The binder covered a largely helical surface of a DUF4031 domain-containing protein from Burkholderiaceae. Two helical stretches supplied most of the site, offering a patch of alanines and an isoleucine alongside a few charged side chains. Alanine projects only a methyl group, so a surface like this lets a partner come close to the backbone. The structures and binding outcomes described here all came from computation, and none was measured.

Target sequence: MTVYVDDMYRYQVGRLGRMKMSHLIADTTDELLAMVRAIGVNPKWIQHAGTGDEHFDIALSKRAAAIAAGAVPVTYRQCGAMNKRRKVTGSLGSPNDAIEWLENFVAGRRKSRAPASITPVSPNNSS

The binder was an antibody Fv, with heavy (HC) and light (LC) variable domains: VH: QVQLVQSGAEVKKPGASVKVSCKAFGYTDVLYFIHWVRQAPGQGLEWVGWILPDPGETNYAQKFQGRVTMTRDTSISTAYMELSRLRSDDTAVYYCARLSPRFLNLGIWGQGTMVTVSS VL: DIQMTQSPSSVSASVGDRVTIACRASESVLSYLNWYQQRPGKAPQLLIYAASNLHSGVPSRFSGSGSGTDFTLTINSLQPEDFATYYCQQYWNLPWTFGGGTKLEIK

The two are predicted to dock like this:
Amino acid sequence: MTVYVDDMYRYQVGRLGRMKMSHLIADTTDELLAMVRAIGVNPKWIQHAGTGDEHFDIALSKRAAAIAAGAVPVTYRQCGAMNKRRKVTGSLGSPNDAIEWLENFVAGRRKSRAPASITPVSPNNSS
Amino acid sequence: QVQLVQSGAEVKKPGASVKVSCKAFGYTDVLYFIHWVRQAPGQGLEWVGWILPDPGETNYAQKFQGRVTMTRDTSISTAYMELSRLRSDDTAVYYCARLSPRFLNLGIWGQGTMVTVSS
Amino acid sequence: DIQMTQSPSSVSASVGDRVTIACRASESVLSYLNWYQQRPGKAPQLLIYAASNLHSGVPSRFSGSGSGTDFTLTINSLQPEDFATYYCQQYWNLPWTFGGGTKLEIK
Repeated sequence: MTVYVDDMYRYQVGRLGRMKMSHLIADTTDELLAMVRAIGVNPKWIQHAGTGDEHFDIALSKRAAAIAAGAVPVTYRQCGAMNKRRKVTGSLGSPNDAIEWLENFVAGRRKSRAPASITPVSPNNSS
Repeated sequence: QVQLVQSGAEVKKPGASVKVSCKAFGYTDVLYFIHWVRQAPGQGLEWVGWILPDPGETNYAQKFQGRVTMTRDTSISTAYMELSRLRSDDTAVYYCARLSPRFLNLGIWGQGTMVTVSS
Repeated sequence: DIQMTQSPSSVSASVGDRVTIACRASESVLSYLNWYQQRPGKAPQLLIYAASNLHSGVPSRFSGSGSGTDFTLTINSLQPEDFATYYCQQYWNLPWTFGGGTKLEIK
């Protein structure tokens, strides 16, 4: 049971004015709230509480604090994959296999939506 | 093993300031929270605040806001707590302690620094 | 601030006794509660974290239980080295706060 912080601050999507923001997520709401309280982040800023998208957006200084308090750094893409996995399965799972899980999930959805064969193969016999 | 070693006992007059140091030895390249906790003679434990040595962020209990300053020198793995405008009821042993990541407990404590405030 | 109240403030007991120390929080701290042992003249030492988990090297005669507002430290079969003061501490919210302590004395 673990708290994770991503590196969204590296990208344009992580900019909030002059602030560089990252996501903080955890296996459980209680762990997430305990972490933010311990590093001095107001728990009222929780986003999407109780859903698969539950997180905090935290600035660089609080990202450093989270890591020092034991949050595991992950990439922006790992965080996105873990959130999707939680929405589908109920669990974040490990960051190490999250991107592969997402690729397989997306590939499986594509295969299940492929059109069925629309013509039977005509037998073509020749001796 | 990580070990925290604090500066020696101090005797101060009311109105003065005191600065206590806490030097980390062992696996000292890890930047963890240092918490400060004090204990008046014969009394219980009271949390003063924390510093995260890099980047130097602090959080103080409201009771000490305006009188306490926590700093650090990361080049020598040392945290400091300075308490100003000392009063006789600031007489206490001041401990530094390192936060254990993930489990959020104070597993490693310095030996304590006695600060006596008397006229 | 979350106030932590310990009882009793002191207890006299004999080697071999079972001792129970109570800690109550003024509001729920879930399971975010630590117990510390402090021997005379020494710094506190972590005993139990997250209400019920023994810190490395702590003998199994120590146990912690409870959640929310009511917590208990139990020492089974008291040993001479257990005569010390015990503190609970919540870490749910800042400022972190400690109970007033329970001094365990030899009878």

Residues are numbered sequentially along each chain, and binder residues are marked HC or LC. In the starting model, HC Phe33 and HC Leu52 lay against target Ala65 and Ala68, while HC Trp50 touched target Ile39 and hydrogen-bonded to the backbone of Ala38. The LC covered the target helix from Asp30 to Arg37. Each step mutated the incumbent, the best design up to that point, and was judged against it.

The first step changed HC arginine 102 to lysine and LC tyrosine 32 to phenylalanine. The arginine had hydrogen-bonded to the backbone of target Met1 and, through its own backbone, to that of Ala69. The tyrosine had rested on target Asp30 and Ala34 and bonded to the Asp30 backbone. Per the model, binding moved downward, and the starting design stayed. The variant could not be placed reliably on the target. Either mutation might have cost a hydrogen bond, but their effects could not be separated.

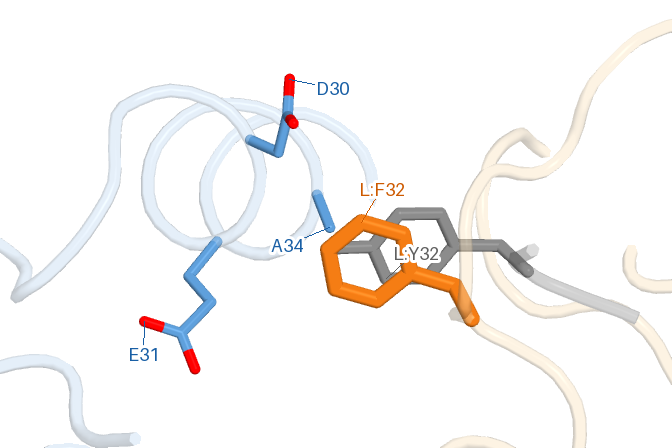
LC tyrosine 32 to phenylalanine, with the old side chain in gray, the new one in orange, and target Asp30, Glu31 and Ala34 in blue. The close-ups each come from a single predicted structure, whose polar contacts are dashed; only those that persist from model to model count as bonds in the text.

Next came HC glutamate 57 to phenylalanine, at a CDR-H2 position that had formed a salt bridge with target Lys62. The prediction was that this variant might well bind far less avidly, and it was dropped. No dependable pose emerged, but a neutral ring cannot form that salt bridge, which was a likely source of the loss.

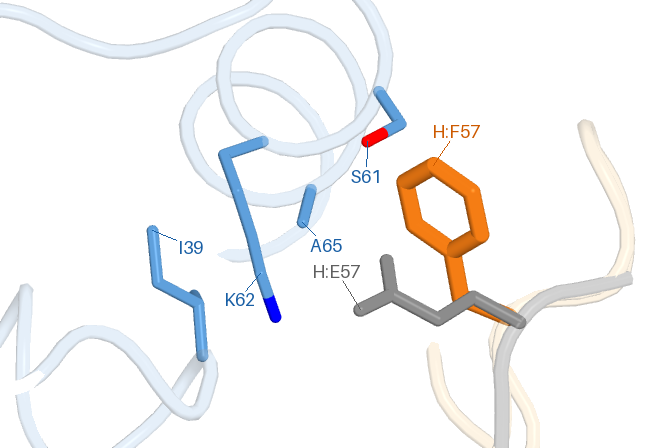
HC glutamate 57 to phenylalanine, overlaid on the earlier pose beside target Ile39, Ser61, Lys62 and Ala65.

The third step combined HC glutamate 57 to aspartate with HC arginine 102 to lysine, altering the partner of target Lys62 and the partner of target Met1 and Ala69. The modelled hold on the target loosened greatly, and neither mutation was kept. The binding geometry was uncertain. Since both mutations preserved charge, side-chain reach or shape probably mattered at one position or both.

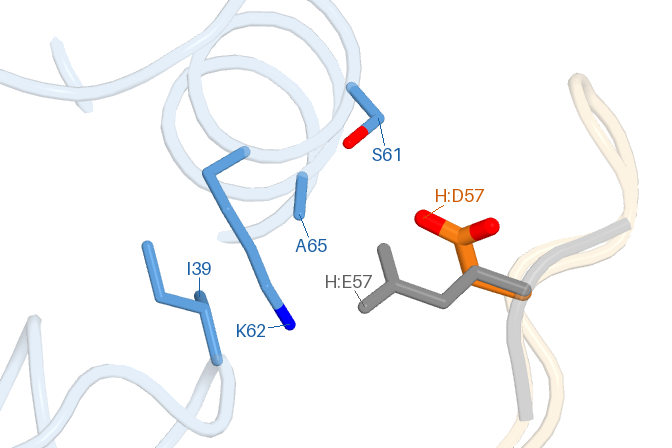
HC glutamate 57 to aspartate near target Ile39, Ser61, Lys62 and Ala65.

HC leucine 52 to glycine was then paired with LC tyrosine 32 to tryptophan. The leucine had covered target Ala65 and Ala68, and the tyrosine target Asp30 and Ala34. The variant's affinity was estimated to be far lower than the incumbent's, and it was set aside. The model settled on no clear arrangement. Glycine may have left a gap over the alanines, or tryptophan may have crowded the other helix.

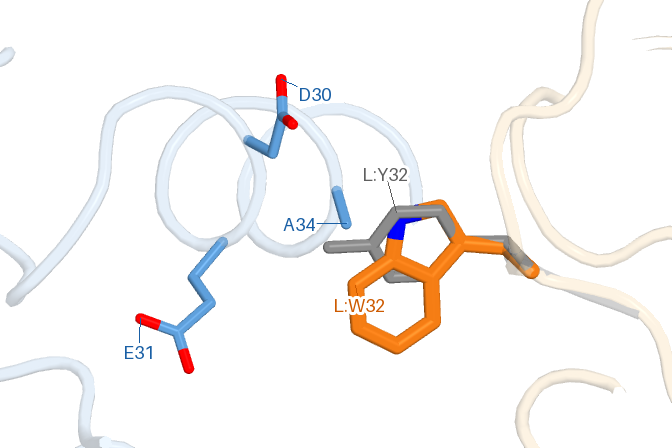
LC tyrosine 32 to tryptophan, overlaid on the earlier pose with target Asp30, Glu31 and Ala34.

The fifth step changed LC leucine 30 to aspartate in CDR-L1, where the leucine had leaned on target Asp30. Predicted binding deteriorated sharply, so the leucine remained. The new contacts could not be established, but replacing a nonpolar group with a carboxylate beside another carboxylate plausibly introduced repulsion.

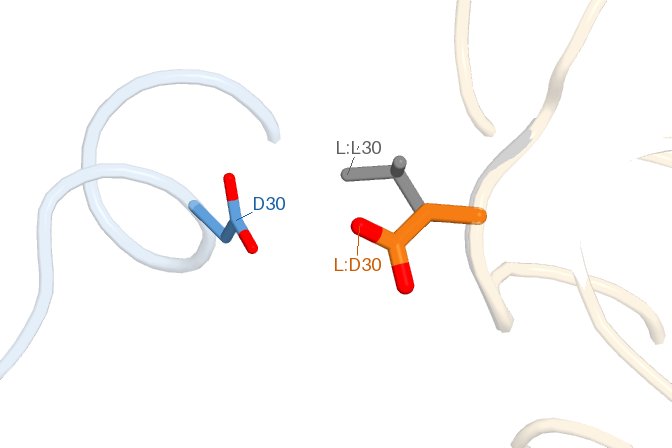
LC leucine 30 to aspartate, overlaid on the earlier pose next to target Asp30.

LC tryptophan 92 to glutamate followed. This CDR-L3 ring had spanned target Leu33, Ala34 and Arg37. Per the model, binding fell far below the incumbent's, and the mutation was discarded. No trustworthy complex was obtained. Glutamate could in principle pair with target Arg37, but that possibility apparently did not make up for losing a broad ring across the helix.

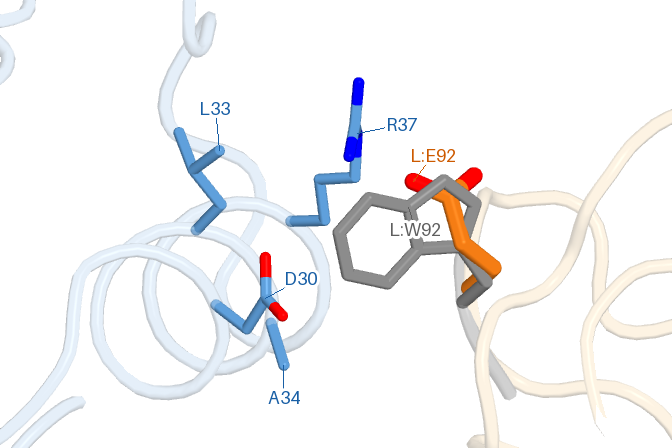
LC tryptophan 92 to glutamate, overlaid on the earlier pose with target Asp30, Leu33, Ala34 and Arg37.

The seventh step changed HC proline 101 to arginine in CDR-H3. The proline had only grazed target Ala68, Ala69 and Gly70. By the computed estimate, the binder might well bind much less avidly, and the incumbent stood. The variant had no reliable pose, and such faint original contacts hardly explained the loss. Proline restricts its own backbone, so it may have held the loop in a useful shape.

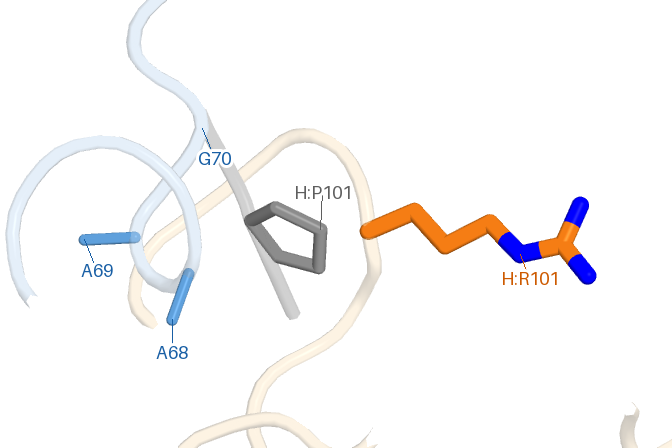
HC proline 101 to arginine, overlaid on the earlier pose near target Ala68, Ala69 and Gly70.

HC phenylalanine 33 to leucine altered a CDR-H1 residue that had bridged both target helices, touching Ile39, Ala65, Ala68 and Ala69. The predicted hold loosened markedly, and phenylalanine was retained. Where the leucine would sit was unresolved. Hydrophobicity alone seemed insufficient here, perhaps because a flat ring covers several small side chains better than a branched chain does.

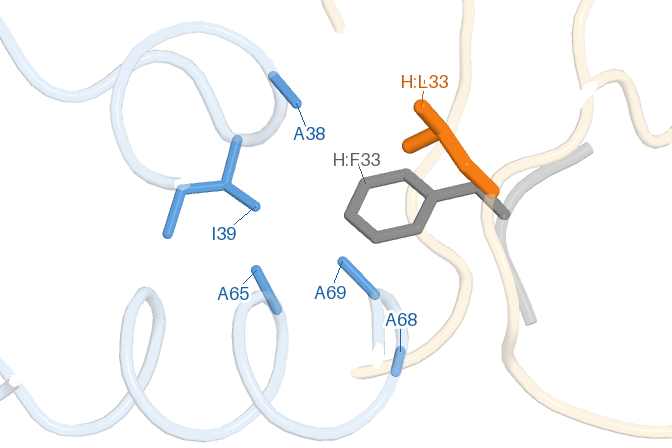
HC phenylalanine 33 to leucine, overlaid on the earlier pose among target Ala38, Ile39, Ala65, Ala68 and Ala69.

The ninth step joined LC leucine 30 to valine with LC tyrosine 32 to phenylalanine. Both old residues had touched target Asp30, with the tyrosine also bonding to its backbone and reaching Ala34. Affinity was estimated to be far higher than before, and this variant became the incumbent. LC Val30 still met target Asp30. LC Phe32 gave up the hydrogen bond but lay across target Asp30, Glu31 and Ala34, and HC Leu104 gained contact with target Ala38. The slightly smaller pair may have let the Fv seat more closely. Neither mutation could be credited alone, particularly as the same phenylalanine had been part of a losing pair in the first step.

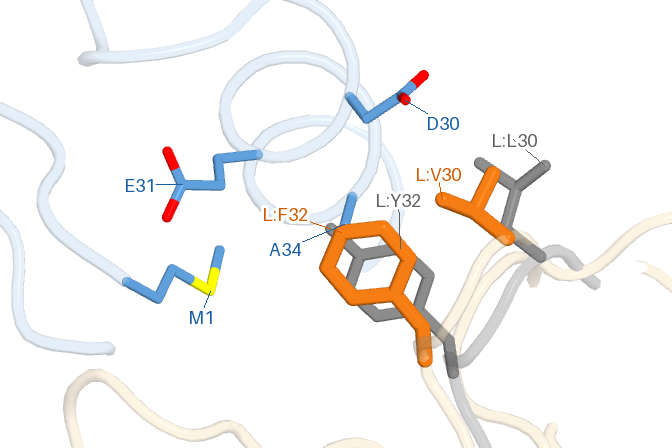
LC tyrosine 32 to phenylalanine and LC leucine 30 to valine, with target Met1, Asp30, Glu31 and Ala34.

On that background, HC proline 101 to methionine was tried with LC leucine 94 to glutamate. The proline had brushed target Ala68 through Gly70, and the leucine had rested against target Arg37. Computed binding deteriorated severely, and both mutations were dropped. With no credible pose to inspect, a loosened CDR-H3 and lost nonpolar contact in CDR-L3 both remained possible causes.

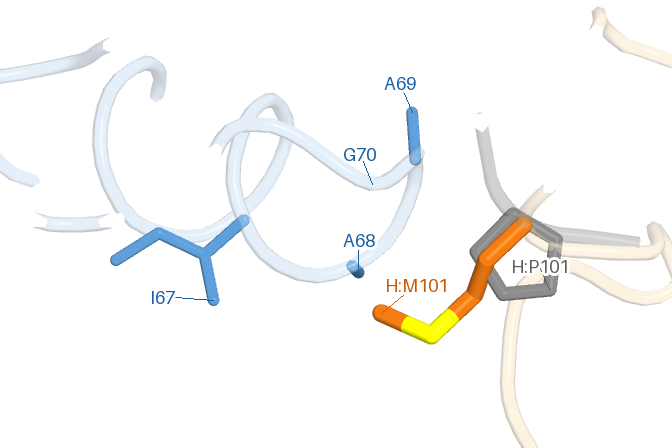
HC proline 101 to methionine, overlaid on the earlier pose beside target Ile67, Ala68, Ala69 and Gly70.

The eleventh step combined HC proline 101 to histidine with LC tryptophan 92 to valine. The proline had made the same light contacts, while the tryptophan by now covered target Asp30 as well as Leu33, Ala34 and Arg37. Per the model, binding moved steeply downward, leaving the incumbent in place. The variant's placement was uncertain. Each position had already responded badly to a single mutation, so either could have contributed.

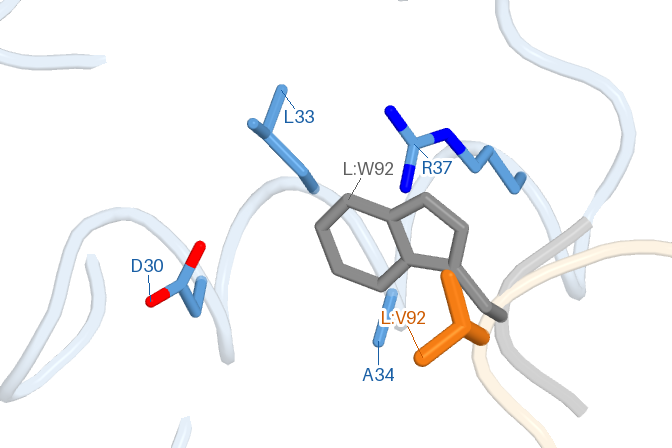
LC tryptophan 92 to valine facing target Asp30, Leu33, Ala34 and Arg37.

LC tryptophan 92 to asparagine was next coupled with LC asparagine 93 to tryptophan, exchanging two neighbors. The tryptophan had stretched from target Asp30 to Arg37, whereas the asparagine had touched only Arg37. The model suggested that this binder might well bind far less avidly, and the exchange was rejected. LC Asn92 made hydrogen bonds to target Arg37, including one through its backbone, and LC Trp93 lay against the same arginine. Neither covered target Asp30, Leu33 or Ala34, which suggested that the ring's value depended on its exact position.

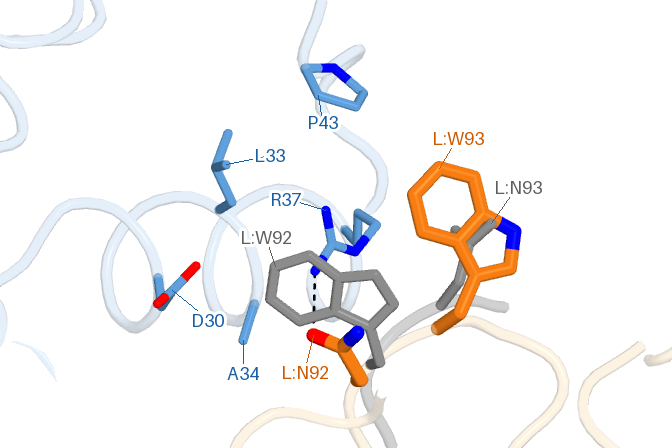
LC tryptophan 92 to asparagine and LC asparagine 93 to tryptophan, with target Asp30, Leu33, Ala34, Arg37 and Pro43.

The thirteenth step changed HC aspartate 29 to phenylalanine, at a CDR-H1 position with no consistent target contact. The modelled hold tightened, and the mutation was carried forward. The phenylalanine made no consistent contact either, although LC Leu94 newly reached target Ala38. An indirect effect on loop shape or binding angle was possible, but local contacts did not explain the gain.

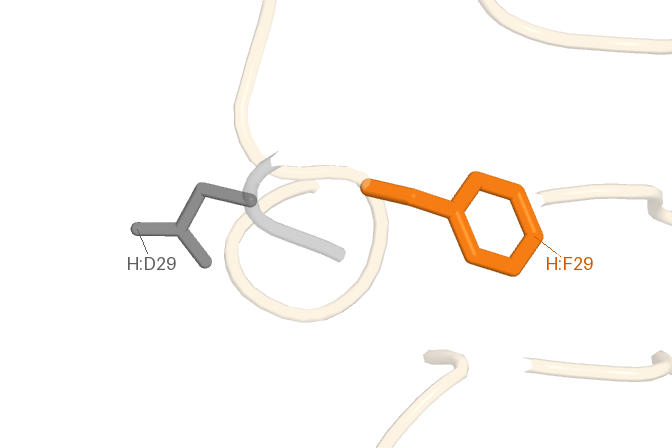
HC aspartate 29 to phenylalanine, with the old binder overlaid on the new pose and no target residue near enough to draw.

LC leucine 94 to tyrosine then replaced a side chain lying on target Arg37 and Ala38. Estimated affinity was far lower than the incumbent's, and the leucine stayed. The tyrosine kept both contacts and added a hydrogen bond to the target Ala38 backbone, but HC Trp50 lost its own bond to that backbone. The larger residue may have displaced a better-placed partner, so a new hydrogen bond was not necessarily a net gain.

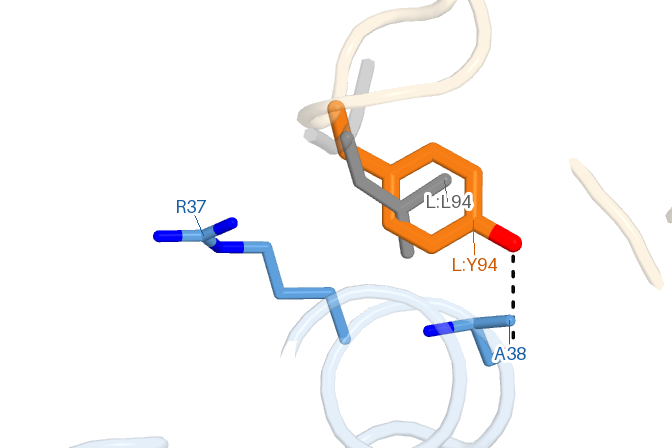
LC leucine 94 to tyrosine beside target Arg37 and Ala38.

The fifteenth step paired HC leucine 31 to arginine with HC phenylalanine 33 to asparagine. The leucine had scarcely reached target Ala68, while the phenylalanine had covered target Ile39 and the nearby alanines. Predicted binding deteriorated greatly, and the pair was abandoned. No convincing pose was found. Loss of the ring was a reasonable suspect, given the earlier leucine mutation there, though the arginine's share was unknown.

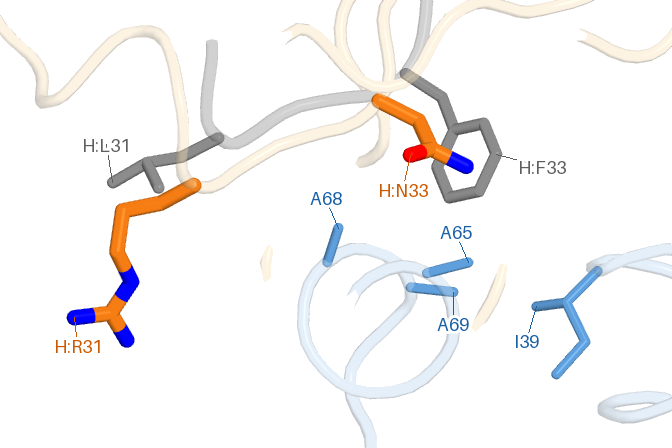
HC phenylalanine 33 to asparagine and HC leucine 31 to arginine, with target Ile39, Ala65, Ala68 and Ala69.

LC tryptophan 96 to tyrosine changed a residue in glancing contact with target Ala38. Per the model, binding moved neither clearly up nor down, and the incumbent was kept. The tyrosine touched that alanine just as lightly. Elsewhere, HC Leu99 lost contact with target Ala69, and LC Trp92 lost a backbone hydrogen bond to target Arg37. Those losses apparently mattered little in this variant, and either ring seemed acceptable.

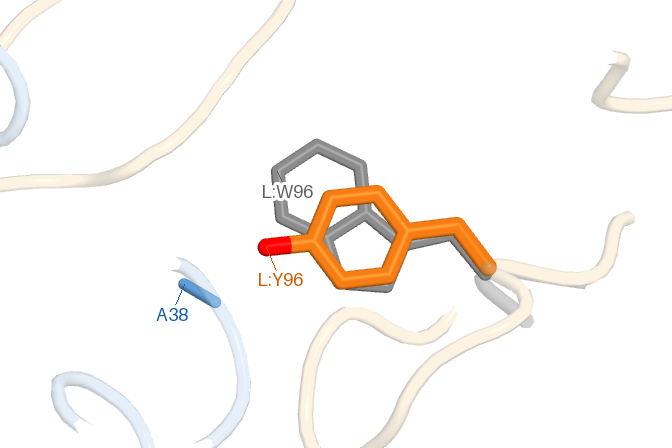
LC tryptophan 96 to tyrosine near target Ala38.

The seventeenth step changed HC leucine 106 to phenylalanine, at a CDR-H3 position that had made no regular contact with the target. Computed binding improved, and the variant became the incumbent. The new ring also lacked regular target contact, but LC Trp96 now settled against target Ala38, while HC Leu99 left target Ala69. The larger side chain may have adjusted packing within the Fv, although the contacts alone did not establish a cause.

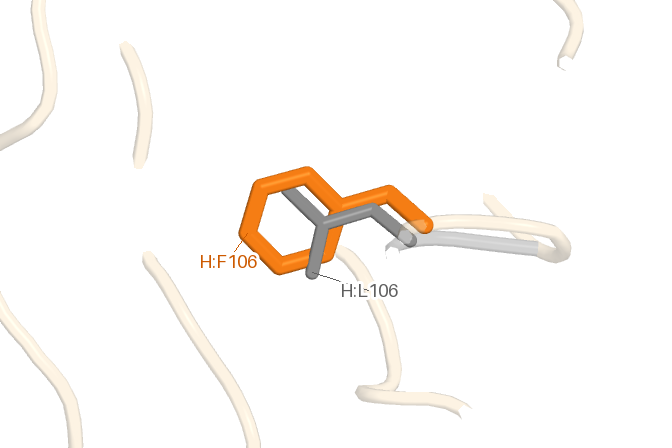
HC leucine 106 to phenylalanine, with no target residue close enough to show.

The best design overall carried LC leucine 30 to valine, LC tyrosine 32 to phenylalanine, HC aspartate 29 to phenylalanine and HC leucine 106 to phenylalanine. It was predicted to bind far better than the start, and its interface was modelled with confidence.

Its sequence: VH: QVQLVQSGAEVKKPGASVKVSCKAFGYTFVLYFIHWVRQAPGQGLEWVGWILPDPGETNYAQKFQGRVTMTRDTSISTAYMELSRLRSDDTAVYYCARLSPRFLNFGIWGQGTMVTVSS VL: DIQMTQSPSSVSASVGDRVTIACRASESVVSFLNWYQQRPGKAPQLLIYAASNLHSGVPSRFSGSGSGTDFTLTINSLQPEDFATYYCQQYWNLPWTFGGGTKLEIK

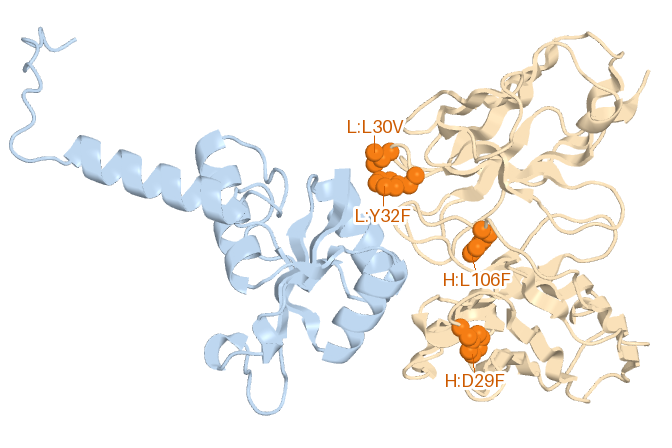
The whole final complex, with the target in pale blue, the binder in pale orange and the side chains that differ from the start as orange spheres.

For this target, the predictions favored broad aromatic side chains laid over the alanine-rich helices, above all HC Phe33 across target Ile39, Ala65, Ala68 and Ala69, and LC Trp92 across target Asp30, Leu33, Ala34 and Arg37. Around them, they favored HC Glu57 as the acidic partner of target Lys62, the nonpolar pair LC Val30 and LC Phe32 by target Asp30, and the aliphatic LC Leu94 on target Arg37 and Ala38. HC Leu52 supplied further packing, and HC Trp50 and HC Arg102 bonded to the target backbone, though none of these was tested alone. Where direct contact was slight or absent, the preference was for proline at HC 101 and phenylalanine at HC 29 and HC 106, while LC 96 accepted tryptophan or tyrosine. The predictions argued against shrinking or moving the two main rings, removing the salt bridge, placing an acid beside target Asp30, and adding bulk at LC 94 that could disturb the existing hydrogen bond to target Ala38.